A protein surface that mixes lysines and arginines with exposed nonpolar side chains asks two things of a partner: it must cover the hydrophobic patches, and it must compensate the charges that it takes out of water. The site studied here, on a ToxN/AbiQ family toxin of a type III toxin-antitoxin system from Bacillota, posed that problem to a 70-residue helical minibinder.

Target sequence: MLVEEKHFYFIKDSYFHDYPEAGLMPNKIIINNAVHDRPAYFALRDSSNPKILWLIPISSKISKYKRIEEEKRRKFGRCDTIVFGNILGHECAFLIQNMCPITSYYIENEYMDHNHYPVRIPYRLEQIISKKVRRILLLEGQGKRITFSNVLKIKYSLLEHEKKRELEKN

Starting binder: GLTPEELEAQYQAALQDAWDDLELALLKIGDPDAPEAQAEIAKYQAQAEQLSPETGERFAENARAIVADD

Co-folded model of the target and the binder:
Amino acid sequence: MLVEEKHFYFIKDSYFHDYPEAGLMPNKIIINNAVHDRPAYFALRDSSNPKILWLIPISSKISKYKRIEEEKRRKFGRCDTIVFGNILGHECAFLIQNMCPITSYYIENEYMDHNHYPVRIPYRLEQIISKKVRRILLLEGQGKRITFSNVLKIKYSLLEHEKKRELEKN
Amino acid sequence: GLTPEELEAQYQAALQDAWDDLELALLKIGDPDAPEAQAEIAKYQAQAEQLSPETGERFAENARAIVADD
């Protein structure tokens, strides 16, 4: 399956079985006593390892995240961990602190609208999110602890699994 | 009864809600060493440690980083 940056995808449950700490990037939500898959936003392909995709979960719990974003802006003059946008007419929060790396092996399918077109966000919002993701990844590479998961540990484990799968094909 | 996947989703949602409450409290308190900040961190850490000590330790470290310089 071709996986495109700036598109939304559903993630296989096997990812969370293999990487339980990534469970803080929520894969399921409960709406009216029914379980639904939660799509994640493919924000950025890793510059050094193109098999690595950086995914961000979204949330509709706007009021609490707006308050947190306001407090971060008040205290630090900026907020790099929460971005708001509209998805299919509904305001959502992009939770960059919950970002996790993944490979296409764990992508289940693309999130499409009712007309079977890819769900997209405005270009300016794509660029805002990309800039914040790059900053956070730079800081994580310097040893800062911004994301919930140890994303560098997960990234290197994913790369080892990809190498193993390639060897088994031979 | 809920499936294992539904139980895990409920747990992750609850832990995320607790983290969000903690983060807001720490941003308002400002000083992670203040007694009220320590109480909030300990409460959250105890909830996360129900899964594993390693989970609790990582999230307590992340909570302290909330109030550090950006």

Nothing was measured experimentally; all structures and binding effects were computational predictions. Each variant was made from, and ranked against, the best design up to that point, called the parent.

Changing binder aspartate 20 to tyrosine and arginine 58 to leucine left predicted binding about the same. In the first helix, Tyr20 traded a hydrogen bond to target Tyr65 for one to Asn98 and reached Leu95 and Phe148. In the third helix, Leu58 gave up the arginine's hydrogen bonds to the target backbone from Thr147 to Ser149. Gains and losses may have cancelled, and the parent was kept.

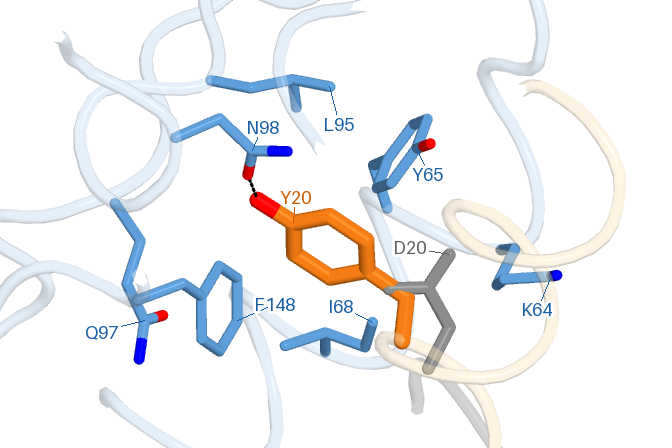
Aspartate 20 (old side chain, gray) to tyrosine (new, orange), with target residues including Tyr65, Asn98 and Phe148 in blue. Dashes in these pictures mark polar contacts in a single prediction; the text follows the consensus of the predictions, so the two can differ.

Introduced into the binder's third helix, phenylalanine 59 to glutamate compromised the predicted affinity. The ring had rested against target Leu24, and the variant could not be placed reliably on the toxin. A carboxylate was probably a poor replacement in this nonpolar contact.

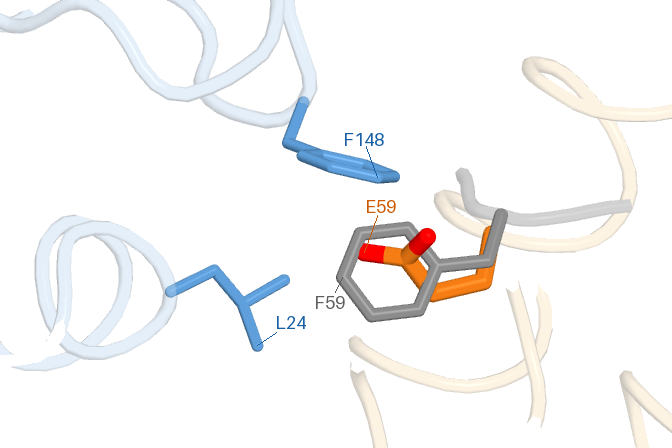
Phenylalanine 59 to glutamate, overlaid on the parent's pose beside target Leu24 and Phe148.

Introducing aspartate 17 to tyrosine and aspartate 21 to asparagine decreased the computed affinity. These first-helix carboxylates had paired with target Lys61 and Lys64, respectively. No dependable binding mode remained, plausibly because neutral side chains cannot form salt bridges, though the blame could not be divided between the substitutions.

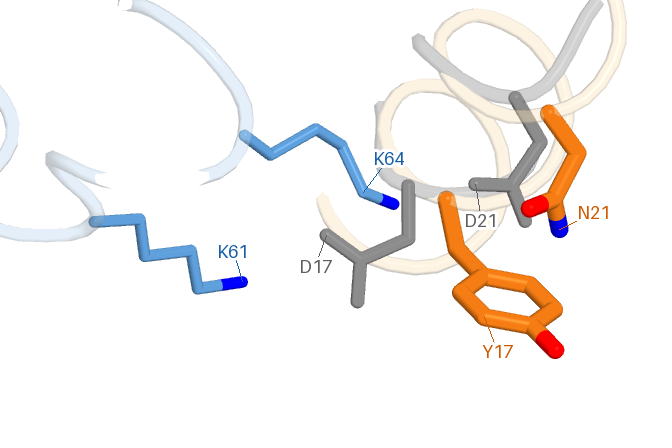
Aspartate 17 to tyrosine and aspartate 21 to asparagine, overlaid on the parent's pose near target Lys61 and Lys64.

According to the prediction, the variant combining aspartate 17 to tryptophan with aspartate 20 to tyrosine bound worse than the parent. Its placement was uncertain. Since binder Tyr20 had been tolerated in another pairing, suspicion fell on the bulky indole that replaced the charged partner of target Lys61.

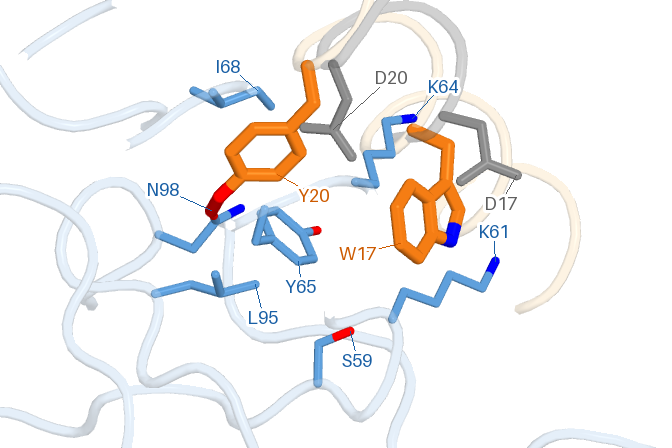
Aspartate 17 to tryptophan and aspartate 20 to tyrosine, facing target Lys61, Lys64 and Tyr65.

Glutamate 5 to aspartate, near the start of the first helix, brought no appreciable change in predicted binding. The shorter side chain gained a hydrogen bond to target His17 but still held a negative charge close to target Asp13, so any repulsion presumably persisted. It was not retained.

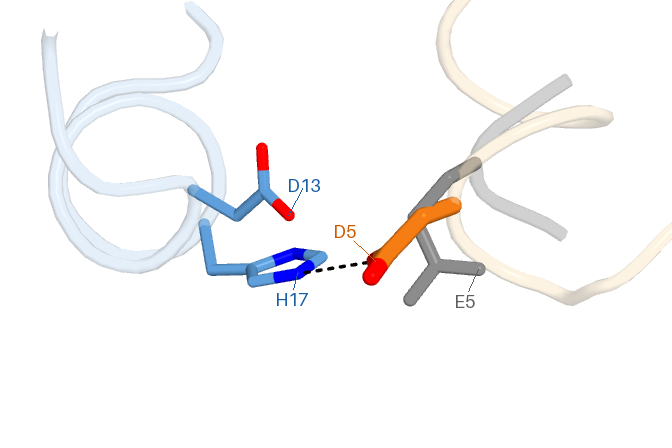
Glutamate 5 to aspartate, near target Asp13 and His17.

Introduced together, glutamine 16 to asparagine and asparagine 62 to glutamine lowered the modelled affinity. Binder Gln16, in the first helix, had hydrogen-bonded to target Asn98, and binder Asn62, in the third, to the backbone of target Thr147. Both amides were preserved but their reach changed, and no convincing complex emerged.

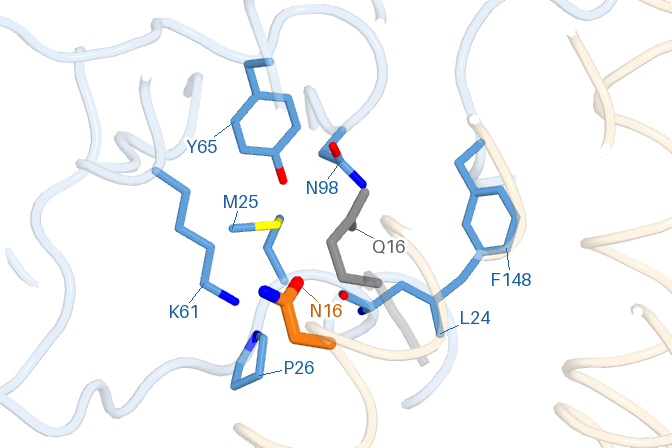
Glutamine 16 to asparagine, among target Leu24, Pro26, Tyr65 and Asn98.

Introducing asparagine 62 to glutamine alone left the computed affinity essentially unchanged, and the parent stood. The longer amide kept the bond to target Thr147 and engaged Phe148 through both packing and a backbone hydrogen bond. This tolerance pointed to the shortening of binder Gln16 as the likelier cause of the preceding loss.

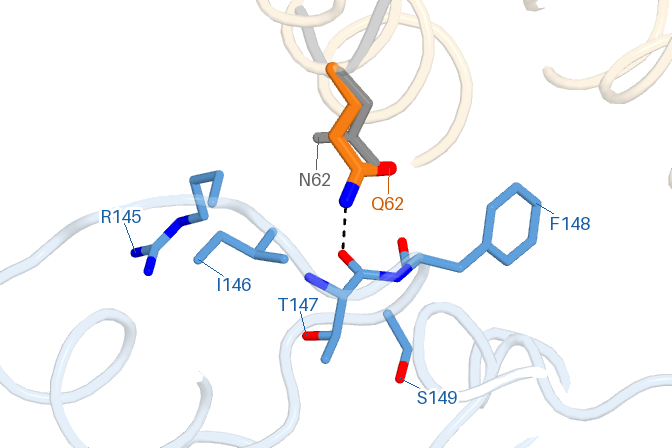
Asparagine 62 to glutamine, beside the target loop from Arg145 to Ser149.

The variant carrying glutamine 12 to valine and aspartate 17 to alanine was predicted to bind worse than the parent. Binder Gln12 had lain against target Gly23, and alanine could not replace the salt bridge to target Lys61. Every variant lacking Asp17 failed to dock convincingly, which suggested that this carboxylate mattered, although it was never changed alone.

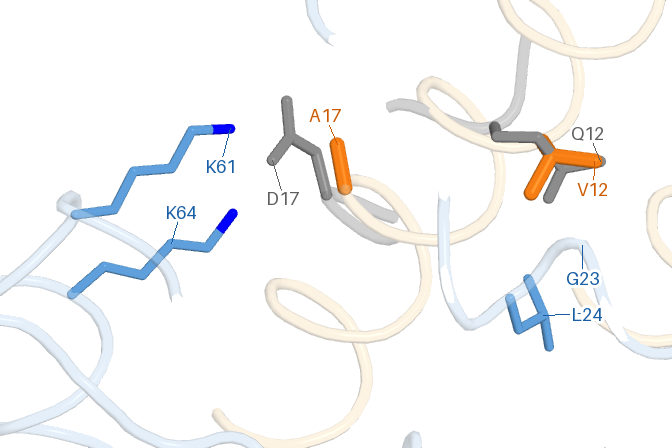
Glutamine 12 to valine and aspartate 17 to alanine, with target Gly23, Leu24, Lys61 and Lys64.

Alanine 13 to glutamate was a predicted improvement on the parent. The first-helix alanine had made no steady contact, whereas the glutamate formed salt bridges with target Arg38 and Lys61. The added charge pairing apparently outweighed losses elsewhere, including the hydrogen bond from binder Gln16 to target Asn98. This variant became the parent.

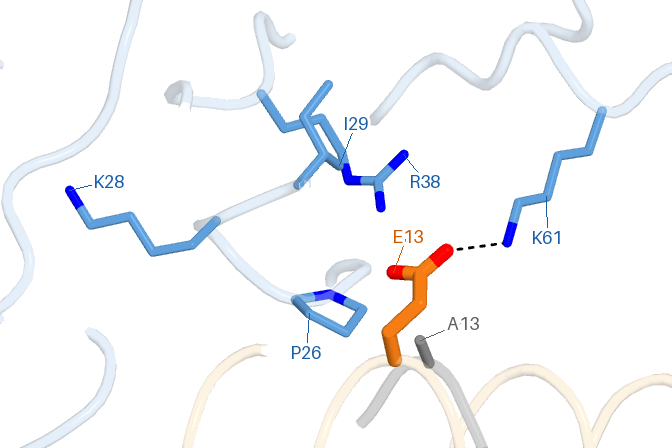
Alanine 13 to glutamate, near target Lys28, Arg38 and Lys61.

Introduced into that parent, glutamate 13 to aspartate and aspartate 69 to asparagine improved the expected affinity, and both were carried forward. Binder Asp13 kept the bridge to target Lys61 but lost Arg38. At the end of the third helix, Asn69 only grazed target Phe76 and Ile146, while binder Ile66 came to rest on target Phe148. These contacts did not clearly explain the gain or assign it to either substitution.

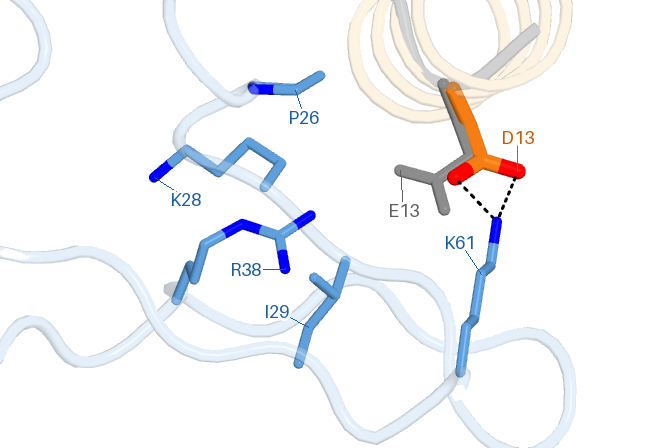
Glutamate 13 to aspartate, with target Arg38 and Lys61.

Introducing alanine 65 to isoleucine into the third helix left the predicted affinity about where it was. The larger side chain lay against target Arg145, as alanine had, and found no additional partner. The parent was kept.

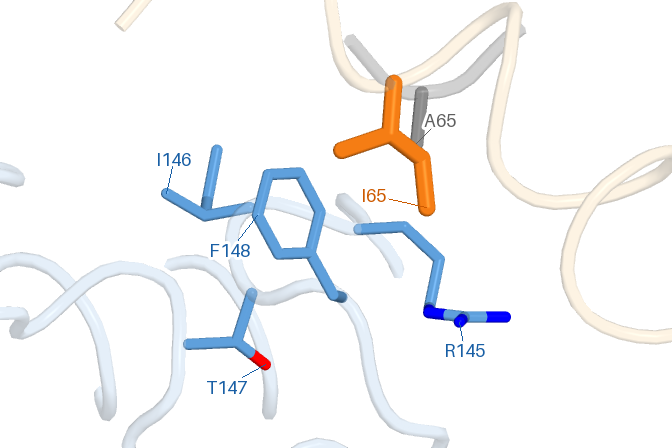
Alanine 65 to isoleucine, beside the target loop from Arg145 to Phe148.

According to the prediction, the aspartate 70 to leucine variant bound worse than the parent and was set aside. Either side chain at the binder's C-terminus touched target Phe76, so the local contacts offered no explanation. Farther away, binder Gln16 and Glu23 lost their packing against target Pro26 and Ile68, respectively, although some polar contacts were gained.

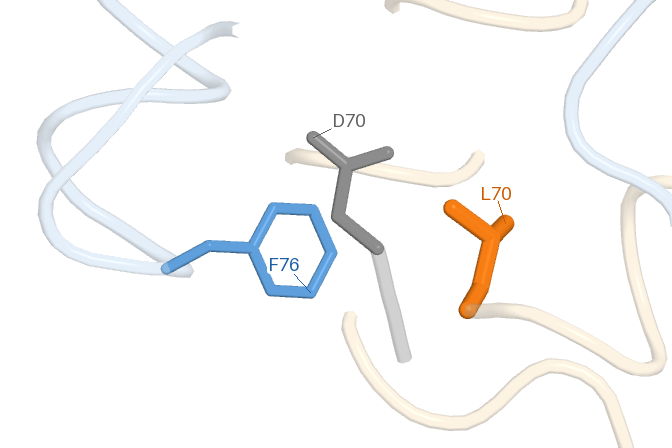
Aspartate 70 to leucine near target Phe76, with the parent overlaid on the variant's pose.

Tryptophan 19 to threonine, combined with aspartate 70 to leucine, gave a computed improvement and a new parent. Thr19, in the first helix, kept the indole's contact with target Phe148, while Leu70 only brushed target Lys75 and Phe76. Because the leucine alone had been unfavorable, the threonine appeared responsible, by itself or in combination. Removing bulk may have let the helix settle differently: binder Asp20 gained packing against target Ile68 and binder Glu23 against target Lys72, though the bridge from binder Asp13 to target Lys61 lapsed.

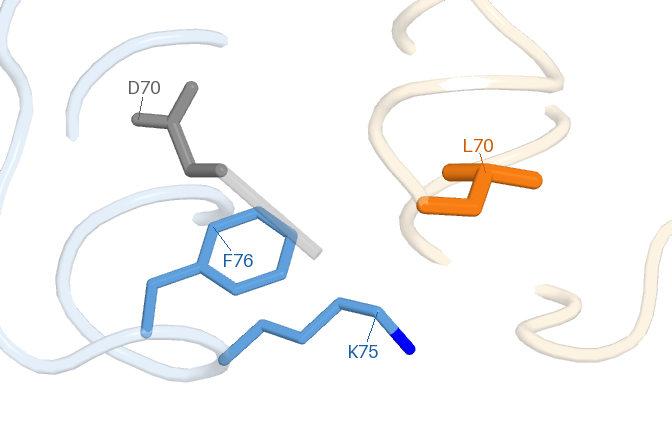
Aspartate 70 to leucine near target Lys75 and Phe76, with the earlier binder overlaid on the variant's pose.

Introduced into this background, alanine 65 to isoleucine improved the predicted affinity and was retained. The alanine had touched target Phe148, and isoleucine spanned both that ring and Arg145. Binder Asp13 also recovered its bridge to target Lys61. The same substitution had earlier been neutral, so its value probably depended on the fit established with Thr19 and Leu70.

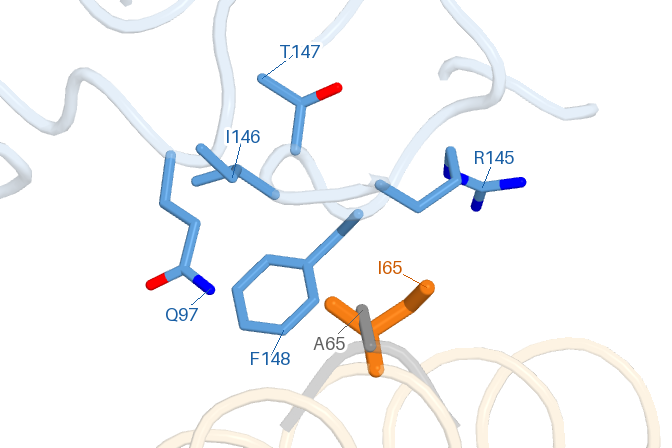
Alanine 65 to isoleucine, with target Gln97, Arg145 and Phe148.

Introducing glutamine 12 to tryptophan and leucine 24 to glutamate into the binder left its modelled affinity much the same. The indole covered target Gly23 as well as Pro26, while Glu24 formed a salt bridge with target Arg67 but lost the leucine's contact with Ile68. The exchanges may have balanced, and neither substitution was kept.

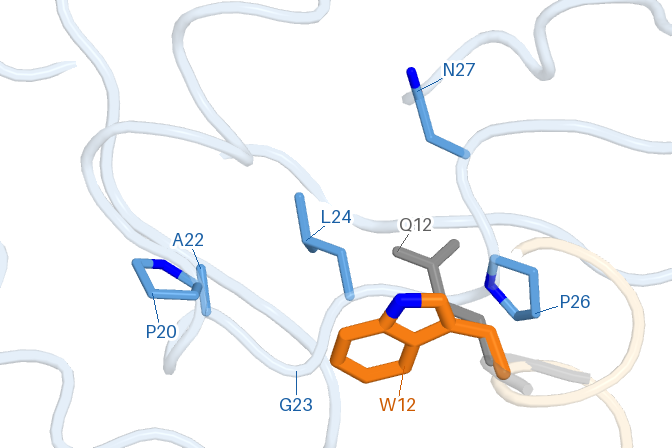
Glutamine 12 to tryptophan, over the target loop containing Gly23 and Pro26.

The variant with aspartate 13 to serine and aspartate 21 to histidine was predicted to bind much like the parent, which stayed in place. These positions lost their salt bridges to target Lys61 and Lys64, respectively. Binder Asp20 took up the pairing with Lys64, suggesting that neighboring carboxylates could partly stand in for one another.

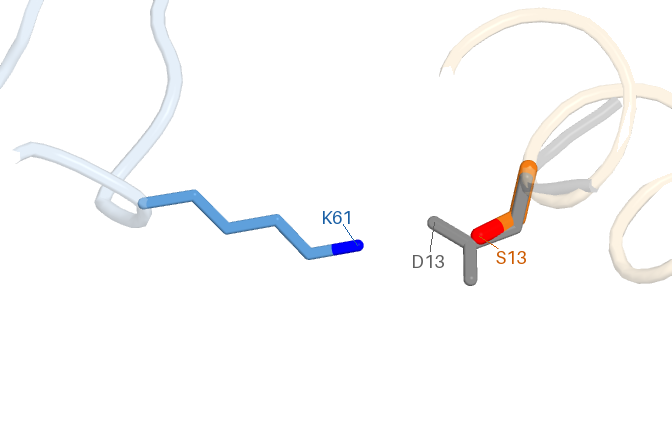
Aspartate 13 to serine, beside target Lys61.

Aspartate 20 to serine made no clear difference to computed binding and was not adopted. Serine still rested on target Tyr65, but hydrogen-bonded to Lys64 instead of the tyrosine and no longer reached Ile68. A small polar side chain seemed sufficient here.

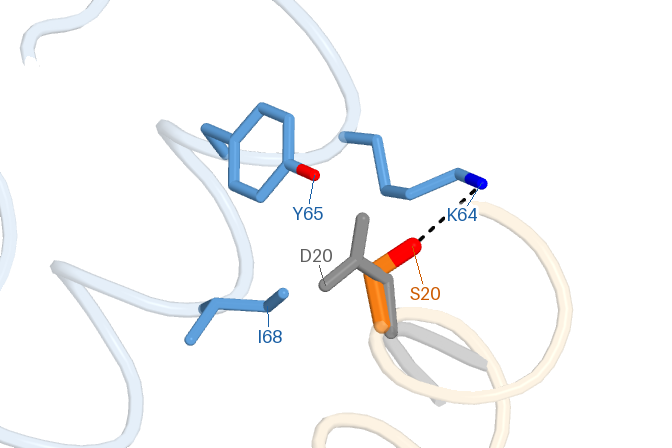
Aspartate 20 to serine, with target Lys64, Tyr65 and Ile68.

Introduced into the binder's first helix, leucine 24 to valine compromised the expected affinity, and the leucine stayed. Valine touched the same target residues, Arg67 and Ile68, but binder Asp21 lost its bridge to target Lys64. That bridge had been dispensable in another variant, so the contacts were an incomplete explanation. Beta-branched valine may have suited the helix less well than leucine or glutamate.

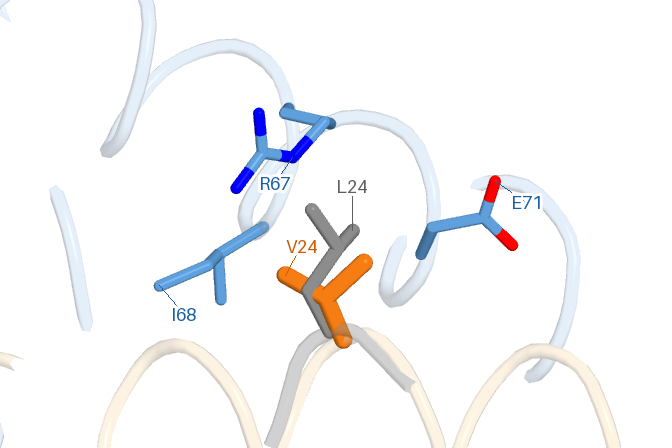
Leucine 24 to valine, against target Arg67, Ile68 and Glu71.

Introducing glutamine 16 to proline decreased the predicted affinity. The glutamine had hydrogen-bonded to target Tyr65 and Asn98 and lain against Leu24, whereas proline only touched target Met25 and Pro26. Proline lacks both the side-chain amide and the backbone NH that a regular helix uses, and either deficiency could have contributed.

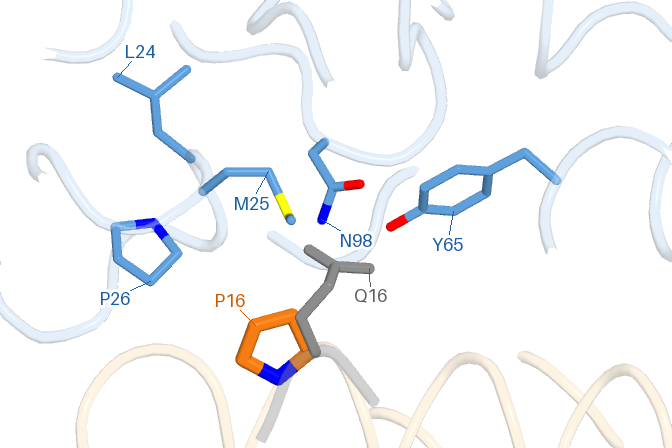
Glutamine 16 to proline, among target Met25, Pro26, Tyr65 and Asn98.

The best design in the series carried alanine 13 to aspartate, tryptophan 19 to threonine, alanine 65 to isoleucine, aspartate 69 to asparagine and aspartate 70 to leucine. It was predicted to bind far better than the starting design, and its interface was modelled with confidence.

Final binder: GLTPEELEAQYQDALQDATDDLELALLKIGDPDAPEAQAEIAKYQAQAEQLSPETGERFAENARIIVANL

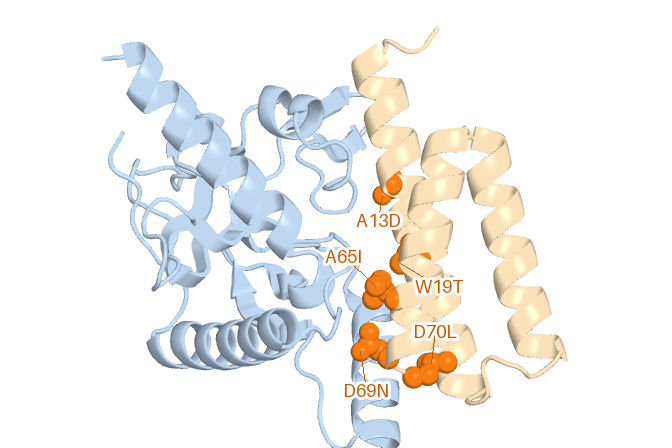
The final complex, with the target pale blue, the binder pale orange and side chains that differ from the start as orange spheres.

The predictions favored a first helix with an acidic face toward target Lys61 and Lys64. Binder Asp17 appeared the hardest of these carboxylates to replace, although the evidence came from paired substitutions. An acid at position 13 improved on alanine, but later backgrounds tolerated neutral polar residues at 13 and 21, or at 20. Position 16 favored glutamine, whose amide could reach target Tyr65 and Asn98.

The predictions also favored nonpolar packing of suitable size around target Leu24 and Phe148. In the binder, this meant keeping Phe59 and combining a compact threonine at 19 with isoleucine at 65, while Asn69 and Leu70 had no demonstrated benefit of their own. The changes to avoid were a negative charge at 59, loss of the acid at 17, proline or probably a shorter amide at 16, valine at 24, and leucine at 70 while Trp19 remained.